Designing a minibinder for a Spartinivicinus polymer-forming cytoskeletal protein

Target: MWGKAKPKKISVEKHGHTTLIANCTSVAGDITFSGMLQVEGIIKGNVTSTEGEIRLAENGMIEGEIKAPNVVINGKVHGDVFASERLELASKALIEGNVFYNRVEMVMGAQVNGKLEHKANKVAERRKEKEKPVVASKKDQAVSSPALKQQAKAALESAG

Starting binder: GSRVRLFFRLDEDDPYAMTMTASRKGGELRMRLDLDSGTTEKEKEEANKRFLEVFRAVQKERNQ

Here is the predicted structure of the unmutated complex.
Amino acid sequence: MWGKAKPKKISVEKHGHTTLIANCTSVAGDITFSGMLQVEGIIKGNVTSTEGEIRLAENGMIEGEIKAPNVVINGKVHGDVFASERLELASKALIEGNVFYNRVEMVMGAQVNGKLEHKANKVAERRKEKEKPVVASKKDQAVSSPALKQQAKAALESAG
Amino acid sequence: GSRVRLFFRLDEDDPYAMTMTASRKGGELRMRLDLDSGTTEKEKEEANKRFLEVFRAVQKERNQ
């Protein structure tokens, strides 16, 4: 469990509702949502939100574009993904398209068959500071492309 | 779990333009890419390609 300085307090947001597209459900058409959208079925269309979070589950599939601030993918996407705040690609994620992100985290197992493109927020661009937690590292270094694989593997084995 | 930070120079005269962070949570290996706000569009393109190369290389090793 990540160490907490104080108890986490859960508050009900005004947009805290959850929409579920269950397994074995298919939707043809575009979806606009707020709050949380959990997708376990199939969507053929674009999925858009200005403030919400979409979670595409392992058995879920979206054929179309995803545009939302917070995106967590663990299923299949045939199309481009635009995550303006946070993108997590979980171990079963498969994206056939391009990914446009502000912050990205990829779990081993994830696949992106397209390119990654960073799109910084204007506010984040102005705040150039070390806010991140202290990381335990034996070695920080610049590496060439041929040595990159070995350095990353060694560092990850140390971390594990 | 531990975290490891890798710093990469995208320009020989720029000390650091991107950071890759690898961490392990619940047995799952995760990789995150952080880019400095001063990174040019050309440097961002290279950084994104490098990140995917590293990610795929690590993934291939673990699949053997």

All structures and binding effects here are computed predictions, and none is an experimental result.

1. What does L35E + F51Y + E61F do to the starting binder, the first template? The mutant comes out far behind in the prediction, with no reliable placement. Binder L35 lay against target H118, F51 against target M106 and L116, and E61 formed a salt bridge with target K153. Adding polarity at nonpolar contacts or removing the charge pair could each be responsible.

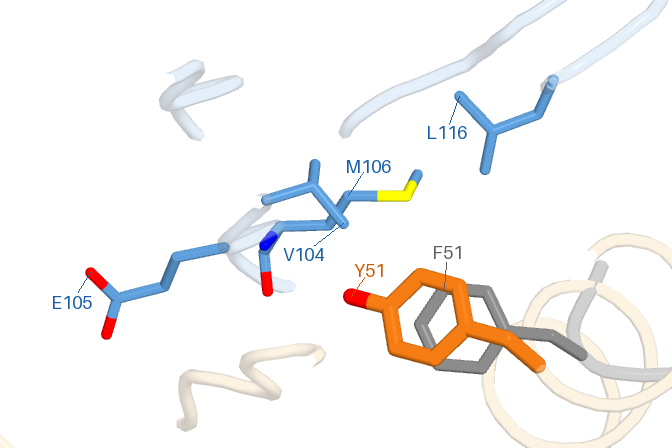
F51Y near target V104, E105, M106 and L116, with the old side chain gray, the new one orange and target residues blue. The close-ups each come from a single predicted structure, whose polar contacts are dashed; the text counts only contacts that most of the models share.

2. How does L6N + L29V + R56K fare? It falls behind in the prediction, and its position is uncertain. Binder L6 touched target A152, L29 touched target M108 and L156, and R56 hydrogen-bonded to the backbone of target V112. A polar group at 6 and shorter side chains at 29 and 56 may weaken these contacts.

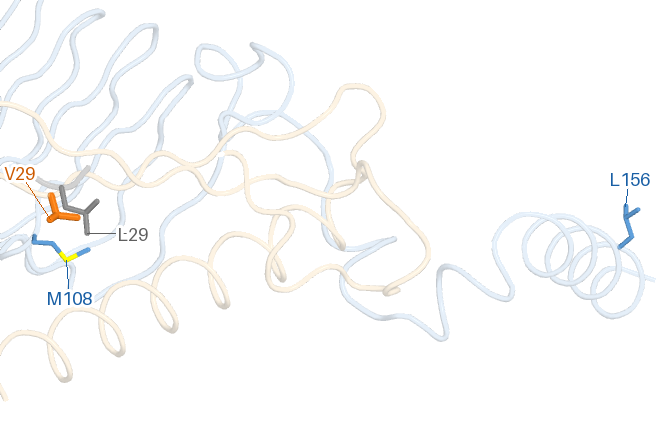
L29V near target M108 and L156.

3. What about A22L, in the binder's second strand? The prediction puts it ahead, and it becomes the template. Alanine touched target L156, whereas leucine reaches A155 and A159 on the same helix. Binder V4, V58 and R62 also gain contacts with that helix, suggesting that the larger nonpolar side chain helps seat it.

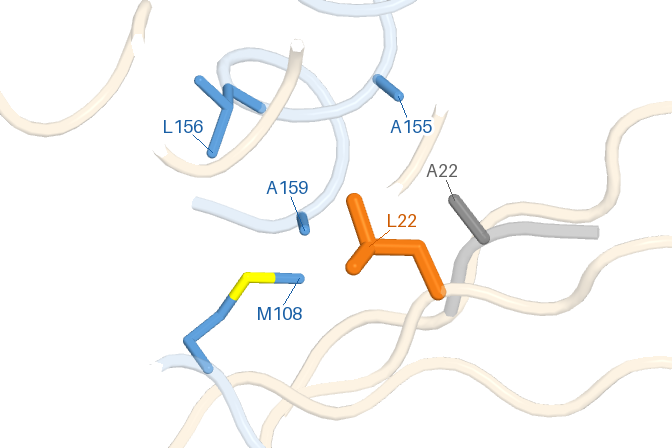
A22L near target M108, A155, L156 and A159.

4. What follows from F7P + R62L? This mutant comes out ahead in the prediction and is the new template. Binder position 7 makes no lasting target contact either way. At 62, in the binder's helix, leucine keeps arginine's contacts with target M108 and L156. An uncharged side chain plausibly suits these greasy partners, although neither mutation is tested alone.

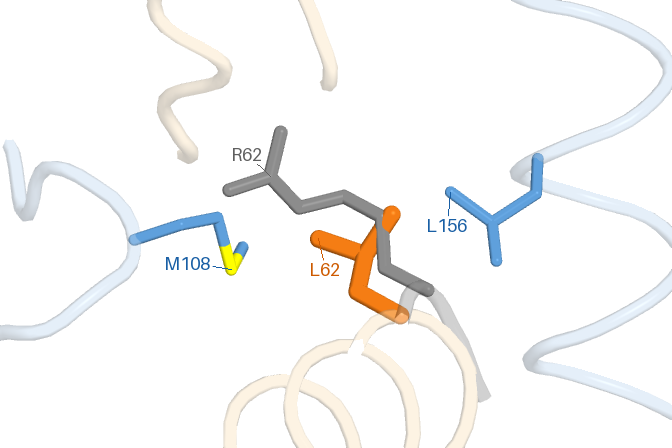
R62L near target M108 and L156.

5. Where does S2T + E28A + A57S land? Far behind in the prediction, with the binder repositioned. Binder position 2 loses its hydrogen bond to the backbone of target A159, A28 only grazes target V107 where glutamate rested on it, and position 57 stays marginal. Binder V4 also leaves target S158 and A159, so a loosened hold on the target helix may contribute.

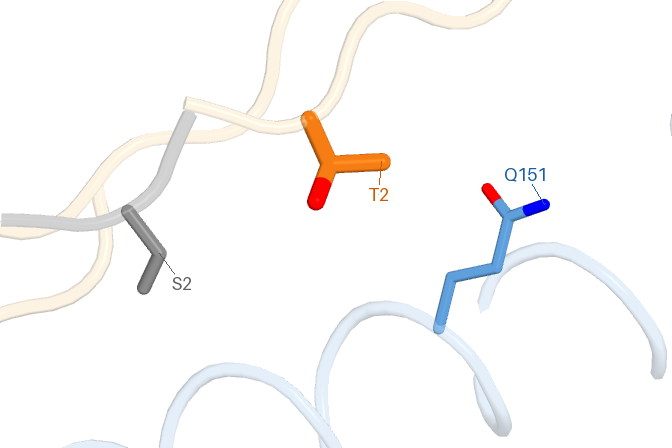
S2T near target Q151, with the old binder overlaid on the new pose.

6. What happens with F55G + E61W + L62V, all in the binder's helix? The mutant comes out far behind in the prediction and sits differently. Binder F55 covered target M106, V107, M108 and A110, which glycine cannot do. W61 adds target A152 to its neighbors, while V62 retains only a faint touch on target L156. Losing the aromatic ring at 55 is the likeliest cause, and glycine may also destabilize the helix.

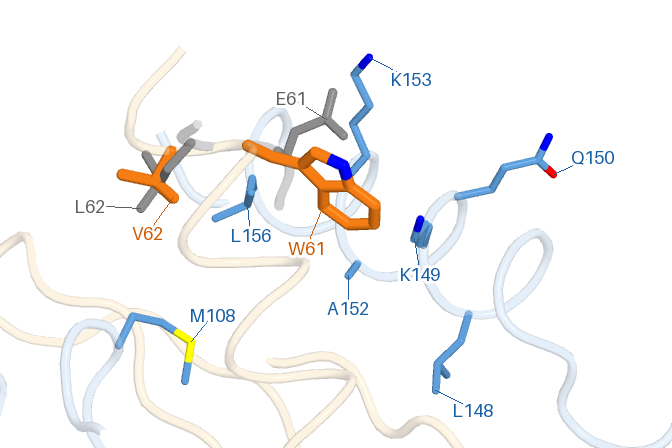
E61W and L62V near target M108, K149, A152, K153 and L156.

7. How does L35I, in the third strand, compare? It comes out level in the prediction, so the template stays. Isoleucine rests against target H118 as leucine did, and the two similarly sized nonpolar residues seem interchangeable here.

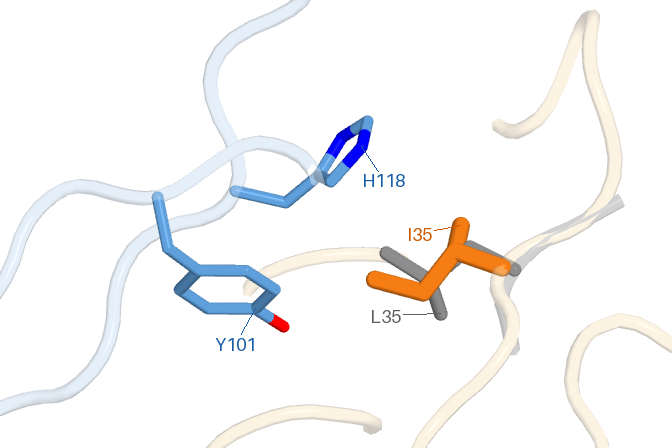
L35I near target Y101 and H118, with the old binder overlaid on the new pose.

8. What is the effect of E61Q? The prediction is essentially unchanged, and the mutation is not kept. Glutamine stays against target K153 and L156 but lets go of K149. Despite those lysines, binder position 61 apparently needs no negative charge in this template.

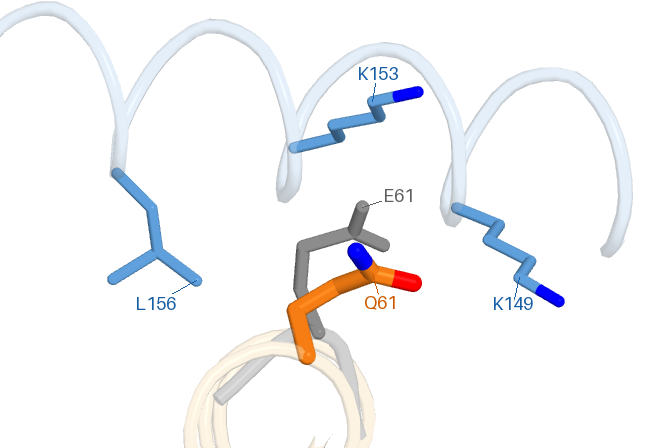
E61Q near target K149, K153 and L156.

9. What does L22F + L52K + F55V bring? It ends up far behind in the prediction, without a dependable binding position. Binder L22 met target A155, L156 and A159, while L52 and F55 shared target M106. Phenylalanine may crowd the target helix, lysine brings charge to a nonpolar patch, and valine offers less surface than the ring. Their shares cannot be separated.

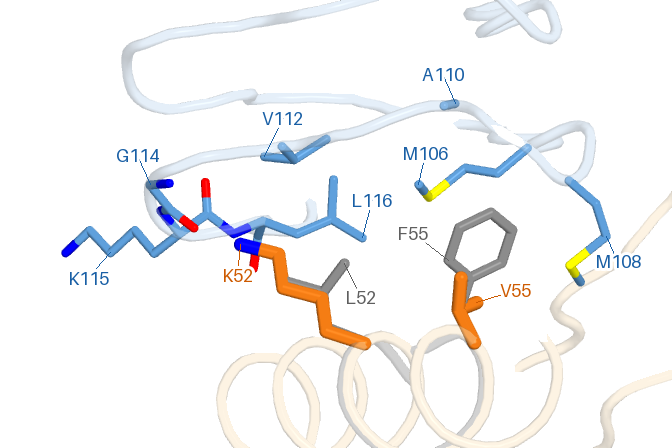
F55V and L52K near target M106, M108, A110 and L116, with the mutant overlaid on the earlier pose.

10. And M31Q + L52N + A57G? The prediction leaves this mutant far behind, with no convincing complex. Binder M31 paired its backbone with target M106 and touched M108, L52 contacted target M106 and L116, and A57 was peripheral. Two polar amides probably suit this hydrophobic surface poorly, and glycine could weaken the binder's helix.

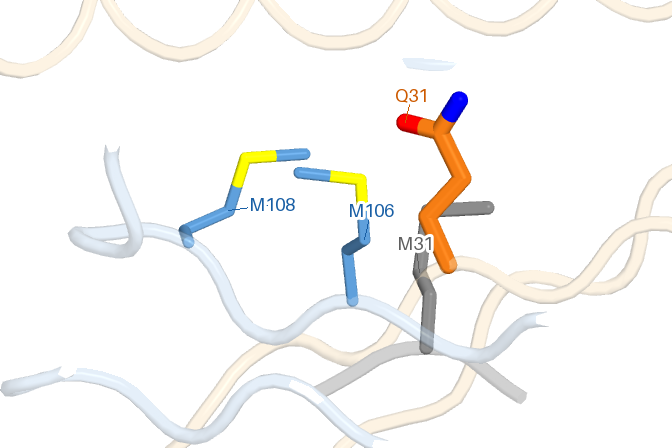
M31Q near target M106 and M108.

11. How does V4T + R32Y + E41D turn out? It comes out far behind in the prediction, and the binder moves. Binder Y32 keeps arginine's contact with target E105 and adds a hydrogen bond to target R103. However, T4 loses valine's contacts with target S158 and A159, perhaps because its hydroxyl suits that spot poorly. Neither residue at binder position 41 engages the target consistently.

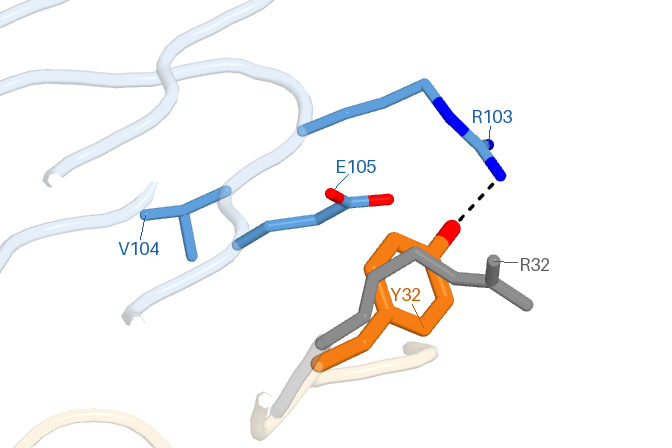
R32Y near target R103, V104 and E105.

12. What comes of L6M + N48D + V54M? The mutant moves ahead in the prediction and takes over as template. Binder M6 keeps leucine's contact with target A155. D48 still hydrogen-bonds to target Y101, but its backbone partner changes from target L116 to H118. Where binder V54 only brushed target L148, methionine reaches L148, Q151 and A152. That added coverage is a plausible, though unisolated, source of the gain.

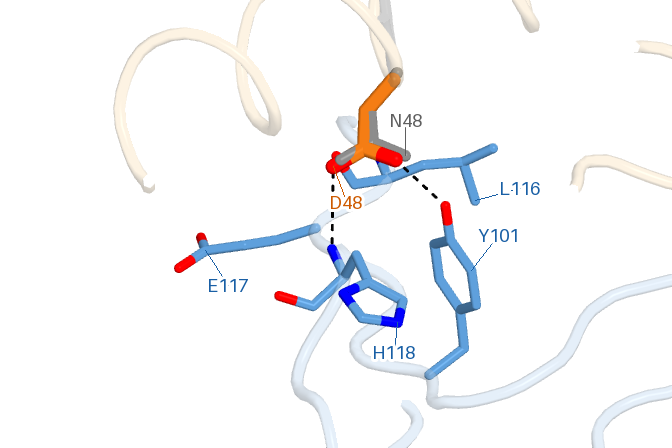
N48D near target Y101, L116, E117 and H118, with the old binder overlaid on the new pose.

13. What do the loop mutations L10H + G38V do? They come out about even in the prediction and are not carried forward. Binder position 10 gives up a backbone hydrogen bond to target Q141 and only skims target S137. Position 38 has no persistent contact before or after. The lost bond seems to count for little.

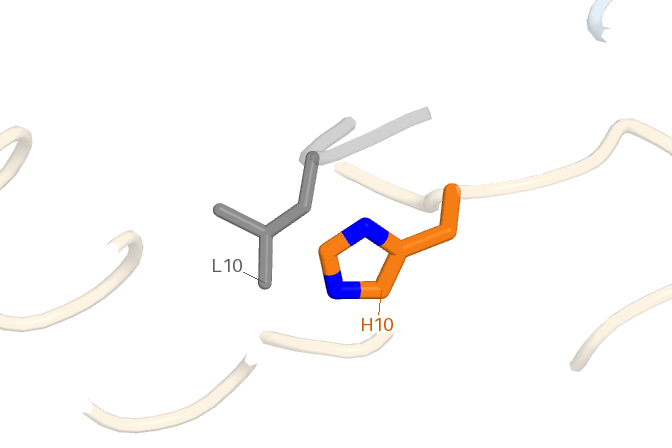
L10H, with the old binder overlaid on the new pose and no target residue close enough to draw.

14. Where does L10Q + E28K + L29F stand? Neither ahead nor behind in the prediction, so the template holds. Binder Q10 loses the bond to target Q141, while K28 keeps target V107 and hydrogen-bonds to target S91. F29 preserves backbone pairing with target M108 and extends to L156, A159 and G160. These extra contacts bring no net predicted benefit.

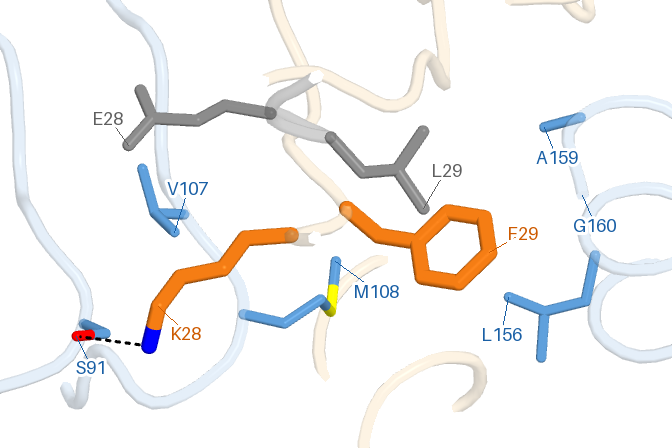
L29F and E28K near target S91, V107, M108, L156, A159 and G160.

15. What about L35I + K44R + E46Y? This mutant comes out far ahead in the prediction and becomes the template. Binder I35 stays on target H118, and R44 now lies against that histidine, which lysine hardly reached. Y46 meets target D140, whereas glutamate had no regular partner and might have been repelled there. Binder D14 also gains a salt bridge to target K130. Since L35I alone was neutral earlier, the helix mutations probably matter more, singly or together.

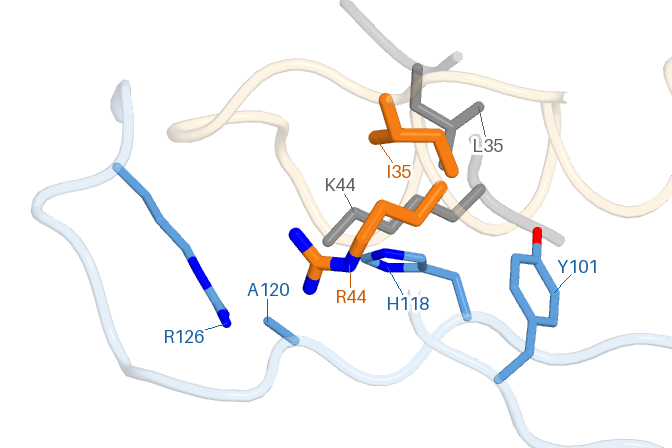
K44R and L35I near target Y101, H118, A120 and R126.

16. How does L62V do alone? It finishes level in the prediction and is not adopted. Valine keeps target L156 but loses M108, as does binder M31. This tolerance suggests that L62V was not the main problem in mutant 6, though the template has since changed.

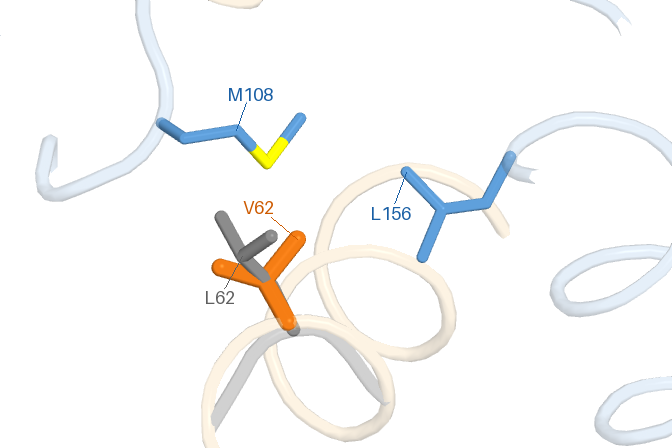
L62V near target M108 and L156.

17. What results from S2M + E43D + A57W? The mutant comes out behind in the prediction, in an altered position. Binder M2 trades serine's faint touch on target A159 for contact with A155, and D43 loses glutamate's salt bridge to target R127. W57 meets target K149 and K153 instead of L148, while binder V4 leaves target S158 and A159. The shorter acid may not reach, and the bulkier residues may displace the target helix.

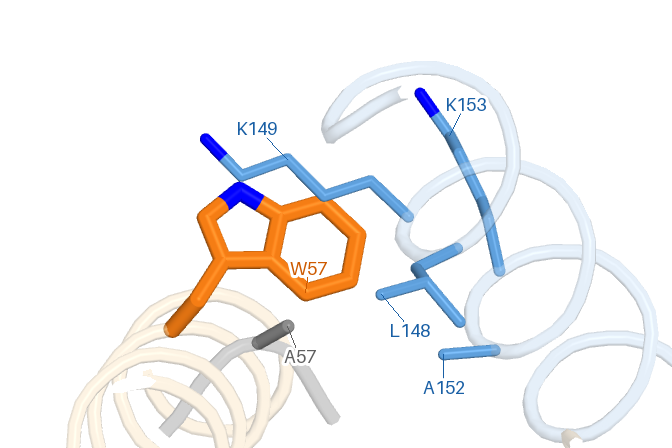
A57W near target L148, K149, A152 and K153.

The best design is mutant 15, far ahead of the start in the prediction, carrying L6M + F7P + A22L + L35I + K44R + E46Y + N48D + V54M + R62L: GSRVRMPFRLDEDDPYAMTMTLSRKGGELRMRLDIDSGTTEKEREYADKRFLEMFRAVQKELNQ

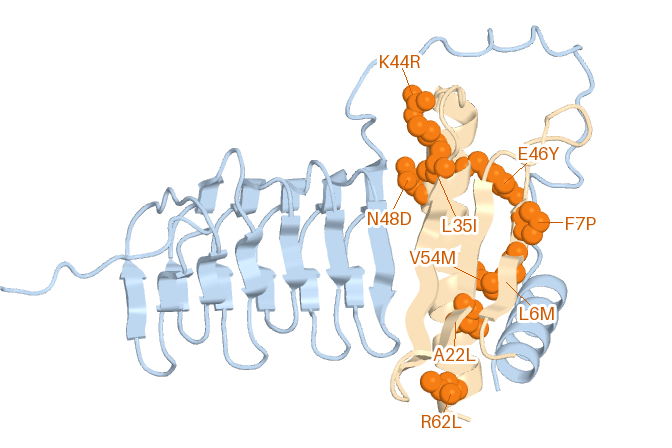
The final complex, with the target pale blue, the binder pale orange and side chains that differ from the start as orange spheres.

The predictions favor a binder whose third strand pairs, through L29, M31 and L33, with the backbone of target M108, M106 and V104. Hydrophobic binder residues M31, F51, L52 and F55 cover the patch formed by target M106, M108 and L116. The target helix from L148 to A159 favors nonpolar partners too: valine at binder position 4, leucine at 22, methionine at 54, and leucine or valine at 62.

Around this core, the favored design has binder D48 hydrogen-bonding to target Y101, R44 against target H118, Y46 against target D140, and salt bridges from binder R30 to target E88 and E105 and from binder E43 to target R127. Binder positions 10, 35 and 61 tolerate the occasional substitution. The predictions argue against polar residues at 4, 31 or 52, a smaller side chain at 55, and added bulk at 2 or 57, although each warning rests on mutants with several mutations.